User: What is the target, and where does the binder sit?

Expert: The target is azurin from Acidobacteriota, a member of a family of copper proteins that transfer electrons. The site combines helices and loops, with exposed methionines and other nonpolar side chains bordered by charges. All structures and binding effects here come from computation, not experiment.

User: Here is the target sequence: MNRRSQIRIAALLLALVAVRSAAAESRVIEMTGTDALQFSVKRIEAKPGESLTIRLTTISKMAKTEMAHNFVVLASGANADSFAMAGSMARKTDYIPEAKRDQILANSALAGGGETVEVTFTAPAEPGDYTYLCTFPGHFVAGMKGILAVQ

And the starting 91-residue minibinder: QEPEYDQEDMLYFLDKMLPQLNIALKERFKKYADTEEGREEAKKMKRKIDRHFKKLKKEVEKEYDPKSREKFFEKLQEFFKRFRKDFEELQ

Each variant alters the template, the best design so far, with both chains numbered sequentially. What about the binder swaps Ile23Leu and Glu27Lys?

Expert: Ile23 packs on target Met62 and Met67, while Glu27 lies against Ala36 and the like-charged Asp35 of the target. Predicted binding is about unchanged. Lys27 removes the repulsion, but Leu23 only grazes the target, so the effects may cancel.

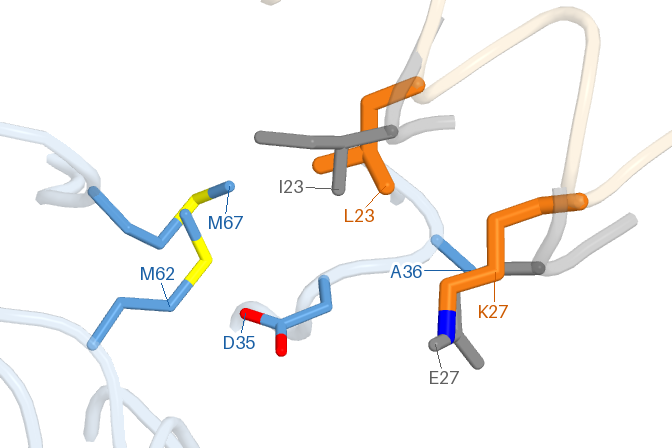
Ile23Leu and Glu27Lys near target Asp35, Ala36, Met62 and Met67, with old side chains gray, new ones orange and target residues blue. Each close-up shows one of several predicted models, with close polar atoms joined by dashes; the text follows the consensus of the predictions, so the two can differ.

User: And Tyr5Phe, Leu21Tyr and Glu27Arg?

Expert: Tyr5 touches target Met89, Leu21 target Gly138, and Glu27 target Asp35 and Ala36. This variant is predicted to bind worse. Phe5 keeps its partner, but Tyr21 loses steady contact and Arg27 forms no salt bridge, which may leave the lost packing uncompensated.

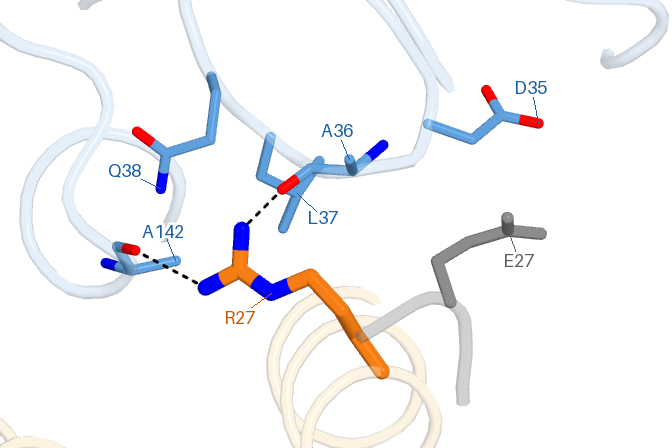
Glu27Arg near target Asp35, Ala36 and Leu37.

User: What about Phe13Arg, Ile23Leu and Arg84Leu?

Expert: Phe13 rests on target Met85, Ser88 and Met89, and Ile23 on target Met62 and Met67. Arg84 pairs with target Asp81 and packs on Phe140 and Val141. A much weaker binder is expected. Leu84 gives up the salt bridge and Arg13 brings charge against methionines, both plausible costs.

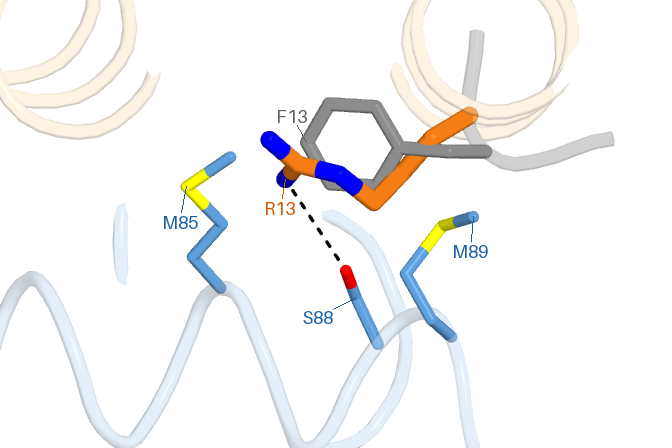
Phe13Arg beside target Met85, Ser88 and Met89.

User: Gln20Thr with Arg84Gly?

Expert: Gln20 hydrogen-bonds to the target's Glu66 backbone and His139, and Arg84 pairs with target Asp81. The variant is predicted to bind worse. Thr20 bonds to the target's Pro137 backbone instead, and Gly84 makes no lasting contact, so the shorter residues probably lack the reach.

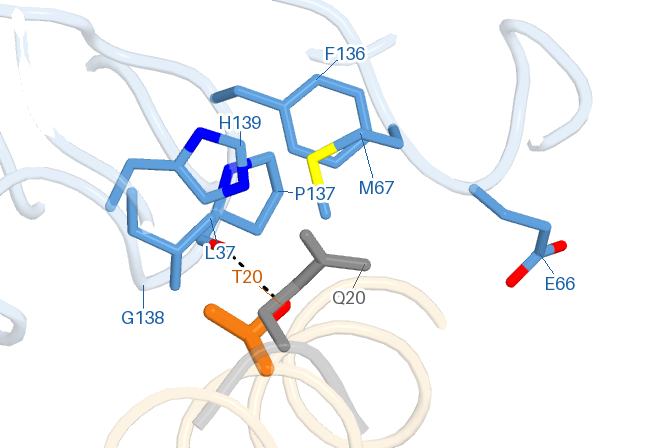
Gln20Thr near target Glu66, Pro137 and His139.

User: How do Glu2Tyr, Phe13Ser and Phe73Leu fare?

Expert: Glu2 bonds to target Ser82 and Lys100, and both phenylalanines cover target Met85 and Met89. Binding is predicted to be far worse. No reliable pose emerges, so reduced cover over the methionines is only a possible cause.

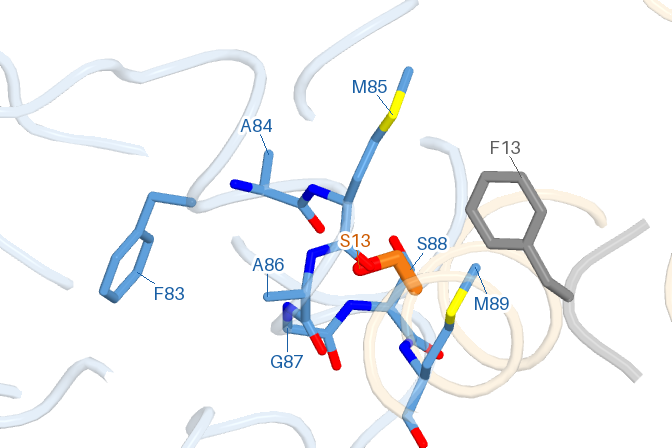
Phe13Ser overlaid on the template's pose, near target Met85, Ser88 and Met89.

User: And Lys16Leu with Glu27Pro?

Expert: Lys16 bonds to the target's Thr65 backbone and packs on Phe136 and Pro137, while Glu27 sits near target Asp35. This is expected to be a stronger binder, and it becomes the template. Leu16 packs on target Glu66, Phe136 and Pro137, Pro27 has no steady contact, and binder Asp6 and Asp9 gain salt bridges to target Lys92. Nonpolar packing and relief of repulsion may both contribute.

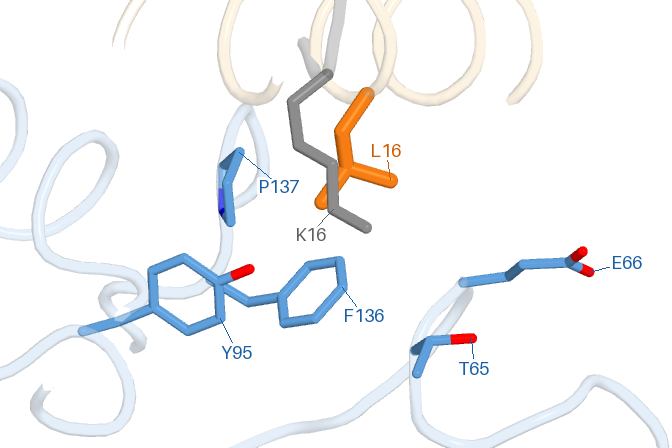
Lys16Leu near target Thr65, Glu66, Phe136 and Pro137.

User: What about Glu4Met and Gln20Ile?

Expert: Glu4 bonds to the target's Glu98 backbone, and Gln20 links target Glu66 and His139. The pair is predicted to bind worse. Met4 and Ile20 still touch the target, but nonpolar side chains cannot replace those hydrogen bonds, a likely reason.

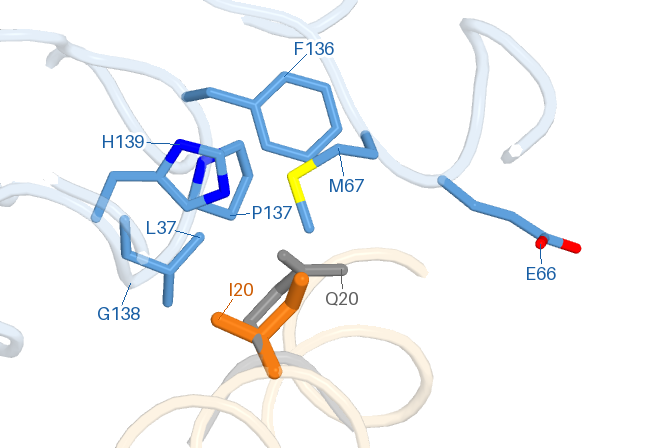
Gln20Ile near target Glu66, Gly138 and His139.

User: Phe80Met and Phe87Tyr?

Expert: Phe80 packs on target Met85 and Val141, and Phe87 on target Ala142. The prediction is essentially level, so the template stays. Both replacements keep the same partners, suggesting some tolerance among large side chains here.

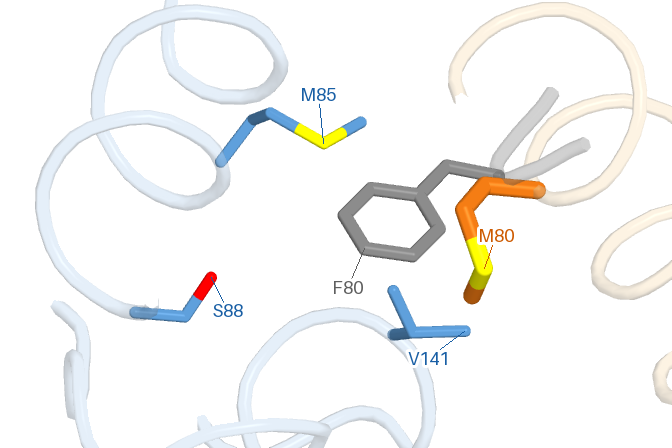
Phe80Met beside target Met85 and Val141.

User: How about Glu4Tyr with Gln20Val?

Expert: The old residues supply hydrogen bonds to target Glu98, Glu66 and His139. This variant is expected to be a far weaker binder. Tyr4 has no stable partner and Val20 touches only target Gly138, so lost bonds and lost packing probably add up.

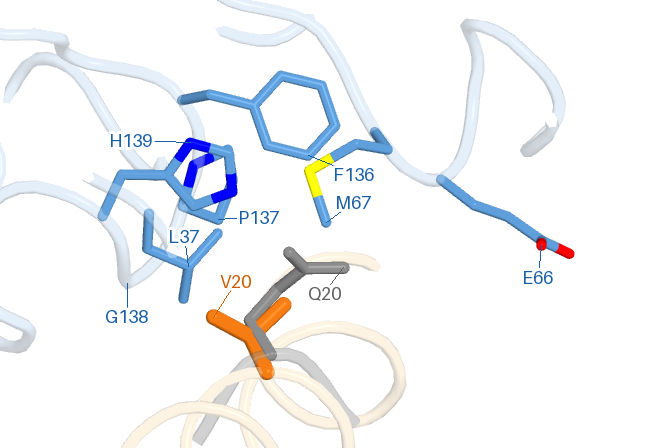
Gln20Val near target Glu66, Gly138 and His139.

User: And Asp9Glu with Gln20Arg?

Expert: Asp9 pairs with target Lys92, while Gln20 bridges target Glu66 and His139. Much worse binding is predicted. Glu9 keeps its salt bridge and Arg20 gains one with target Glu66, but leaves His139. That suggests an extra charge pair cannot substitute for glutamine's fit.

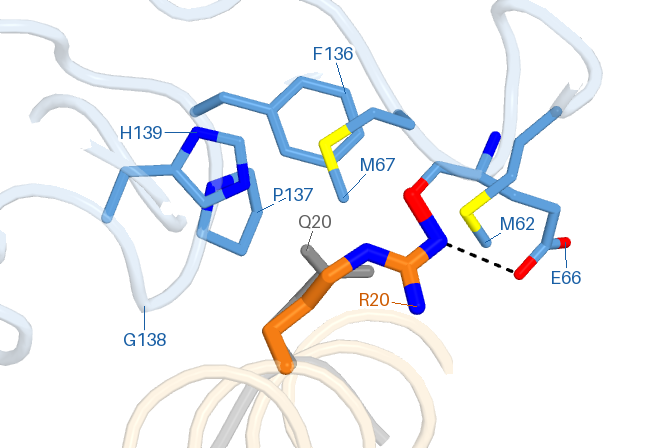
Gln20Arg near target Glu66, Phe136 and His139.

User: What happens with Tyr5Trp and Glu8Asn?

Expert: Tyr5 bonds to the target's Ala86 backbone and packs on Ala86, Met89 and Ala90. Glu8 just brushes target Arg91. The variant is predicted to bind far worse. Trp5 retains only target Met89 and Asn8 has no steady partner; perhaps the bulkier ring, lacking a hydroxyl, fits poorly.

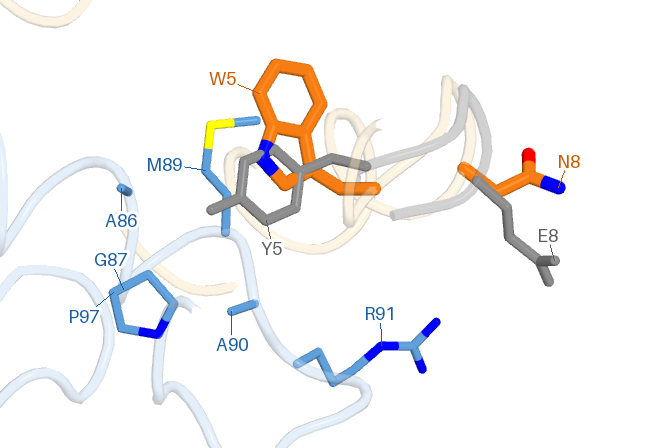
Tyr5Trp and Glu8Asn near target Ala86, Met89, Ala90 and Arg91.

User: Arg28Gln together with Phe80Met?

Expert: Arg28 has no steady contact in this template, and Phe80 lies on target Met85 and Val141. A stronger binder is expected, and both swaps carry forward. Neither position changes partners, so their own contacts don't explain it. Elsewhere, binder Arg84 gains packing on target Phe140, and binder Glu88 a salt bridge to target Lys145.

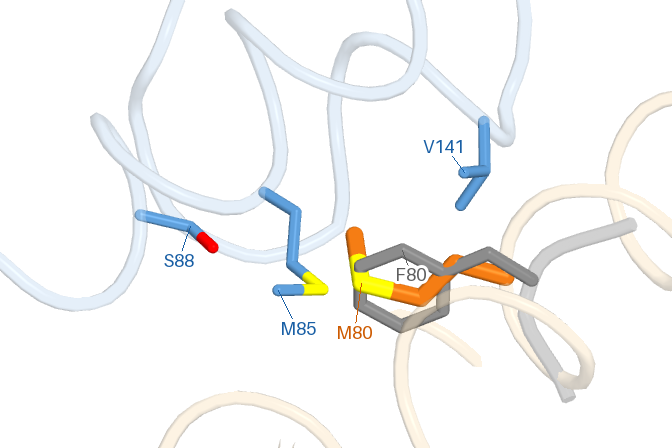
Phe80Met near target Met85, Ser88 and Val141.

User: What about Phe13Gln, Gln20Asn and Phe73Ile?

Expert: Phe13 packs on target Ser88, Met89 and Pro137, Gln20 links target Glu66 and His139, and Phe73 covers target Met85 and Met89. Together they are predicted to bind much worse. Gln13 bonds to target Ser88, but Asn20 holds only target His139 and Ile73 hardly reaches target Met89. Thinner packing may be responsible.

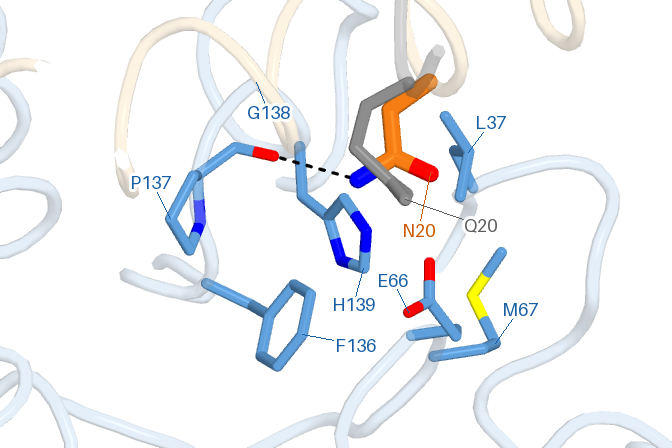
Gln20Asn near target Glu66, Phe136 and His139.

User: And Met10Ile, Gln77Glu and Lys81Glu?

Expert: Met10 touches target Met89, Gln77 touches target Met85, and Lys81 skims target Asp81. The expectation is a much weaker binder, with no trustworthy pose. Two new acids near target Asp81 could be repelled, but that is conjecture.

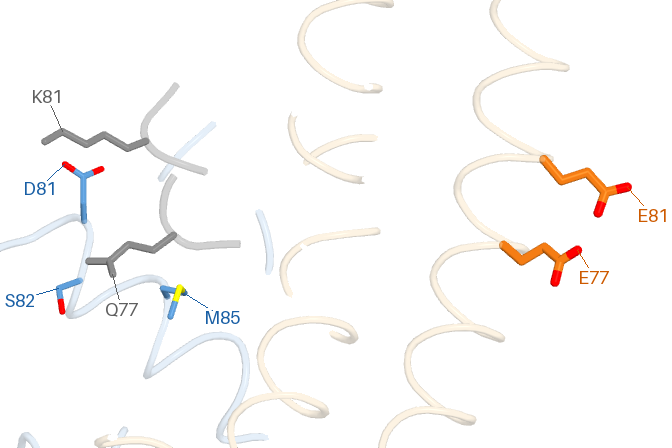
Gln77Glu and Lys81Glu overlaid on the template's pose, near target Asp81, Ser82 and Met85.

User: What of Phe13Gln and Gln20Asn alone?

Expert: Phe13 lies on target Ser88, Met89 and Pro137, and Gln20 packs on target Phe136 and Pro137 besides making its hydrogen bonds. Binding is again predicted to be far worse, so the drop doesn't require Phe73Ile. Asn20 keeps the bonds to target Glu66 and His139 here but loses Phe136 and Pro137, hinting that glutamine's length matters too.

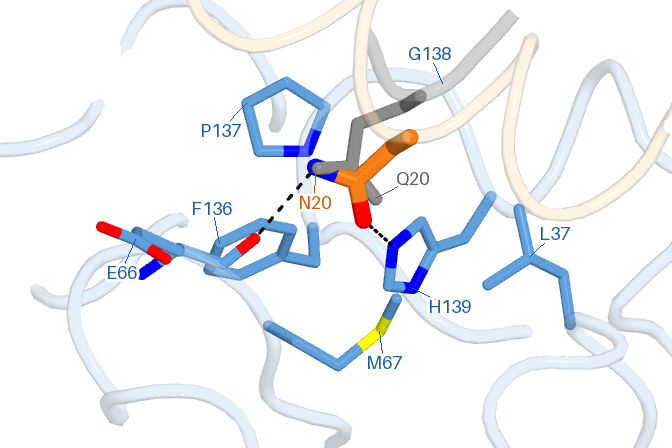
Gln20Asn beside target Glu66, Phe136, Pro137 and His139.

User: Asp9Glu, Phe13Gln and Phe83Leu?

Expert: Asp9 pairs with target Lys92, Phe13 rests around target Met89, and Phe83 on target Val141. This variant is predicted to bind about as well as the template, which stays. Glu9 switches to target Arg91, Gln13 keeps target Met89, and Leu83 barely reaches its partner. Gln13 thus seems tolerable, pointing toward Asn20 as the earlier problem.

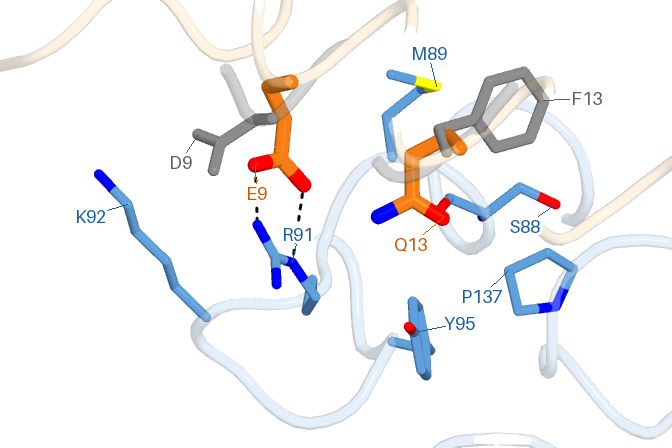
Phe13Gln and Asp9Glu near target Met89, Arg91 and Lys92.

User: How about Phe13Gln, Pro19Phe and Phe73Ile?

Expert: Phe13 and Phe73 share target Met89, while Pro19 makes no steady contact. The variant is predicted to bind better and becomes the template. Phe19 reaches target Met62, Gln13 packs on target Met89 and Arg91, and Ile73 keeps Met89. Binder Pro3 and Glu4 also engage target Lys92. The added nonpolar contact and removal of a helix proline may help, though no swap is isolated.

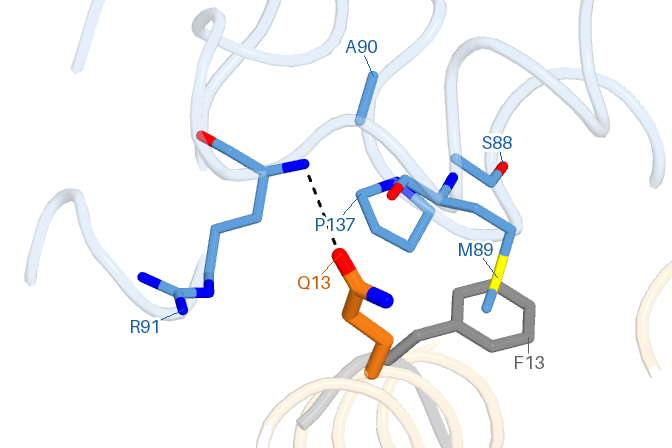
Phe13Gln near target Ser88, Met89 and Arg91.

User: And Val60Ala with Arg84Ser?

Expert: Val60 has no regular target contact, whereas Arg84 pairs with target Asp81 and packs on Phe140 and Val141. This is expected to be a weaker binder. Ala60 stays out of contact and Ser84 keeps only target Val141, so the lost salt bridge and packing are the likely cost.

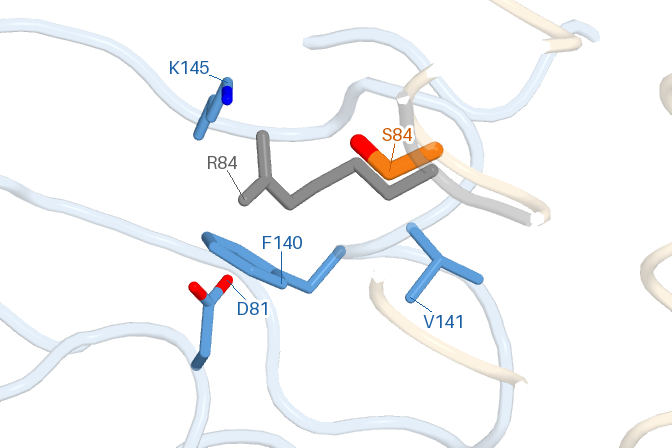
Arg84Ser near target Asp81, Phe140, Val141 and Lys145.

User: Which design is best overall?

Expert: The one carrying Phe13Gln, Lys16Leu, Pro19Phe, Glu27Pro, Arg28Gln, Phe73Ile and Phe80Met. It is predicted to bind far better than the start, with a confidently modelled interface.

Its sequence is: QEPEYDQEDMLYQLDLMLFQLNIALKPQFKKYADTEEGREEAKKMKRKIDRHFKKLKKEVEKEYDPKSREKFIEKLQEFMKRFRKDFEELQ

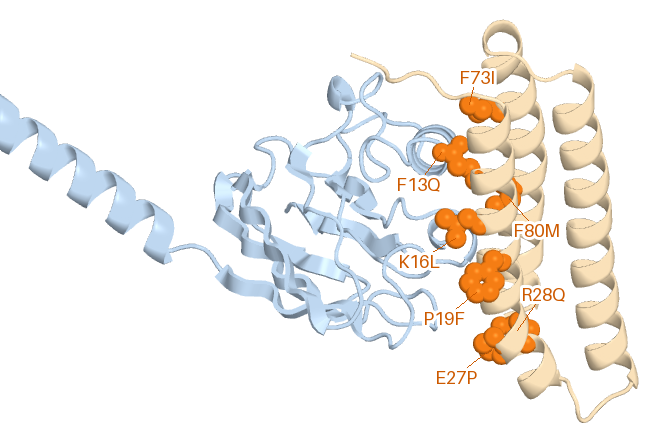
The final complex, with the target pale blue, the binder pale orange and side chains differing from the start as orange spheres.

User: So what does this target want from a binder?

Expert: The predictions favor Gln20, which bonds to target Glu66 and His139 while packing on Phe136 and Pro137, and Arg84, which reaches target Asp81, Phe140 and Val141. Every variant replacing either is predicted to bind worse, though always alongside other swaps.

They also favor nonpolar cover: Leu16 on target Phe136 and Pro137, Phe19 and Ile23 on target Met62, Met10 and Ile73 on target Met89, and Met80 on target Met85 and Val141. Position 13 accepts phenylalanine or glutamine. At the edges, Tyr5 packs on target Ala90, and acids at 9 and 88 meet target Arg91, Lys92 and Lys145.

More tentatively, they argue against tryptophan at 5, arginine or serine at 13, and acids facing target Asp35 or Asp81.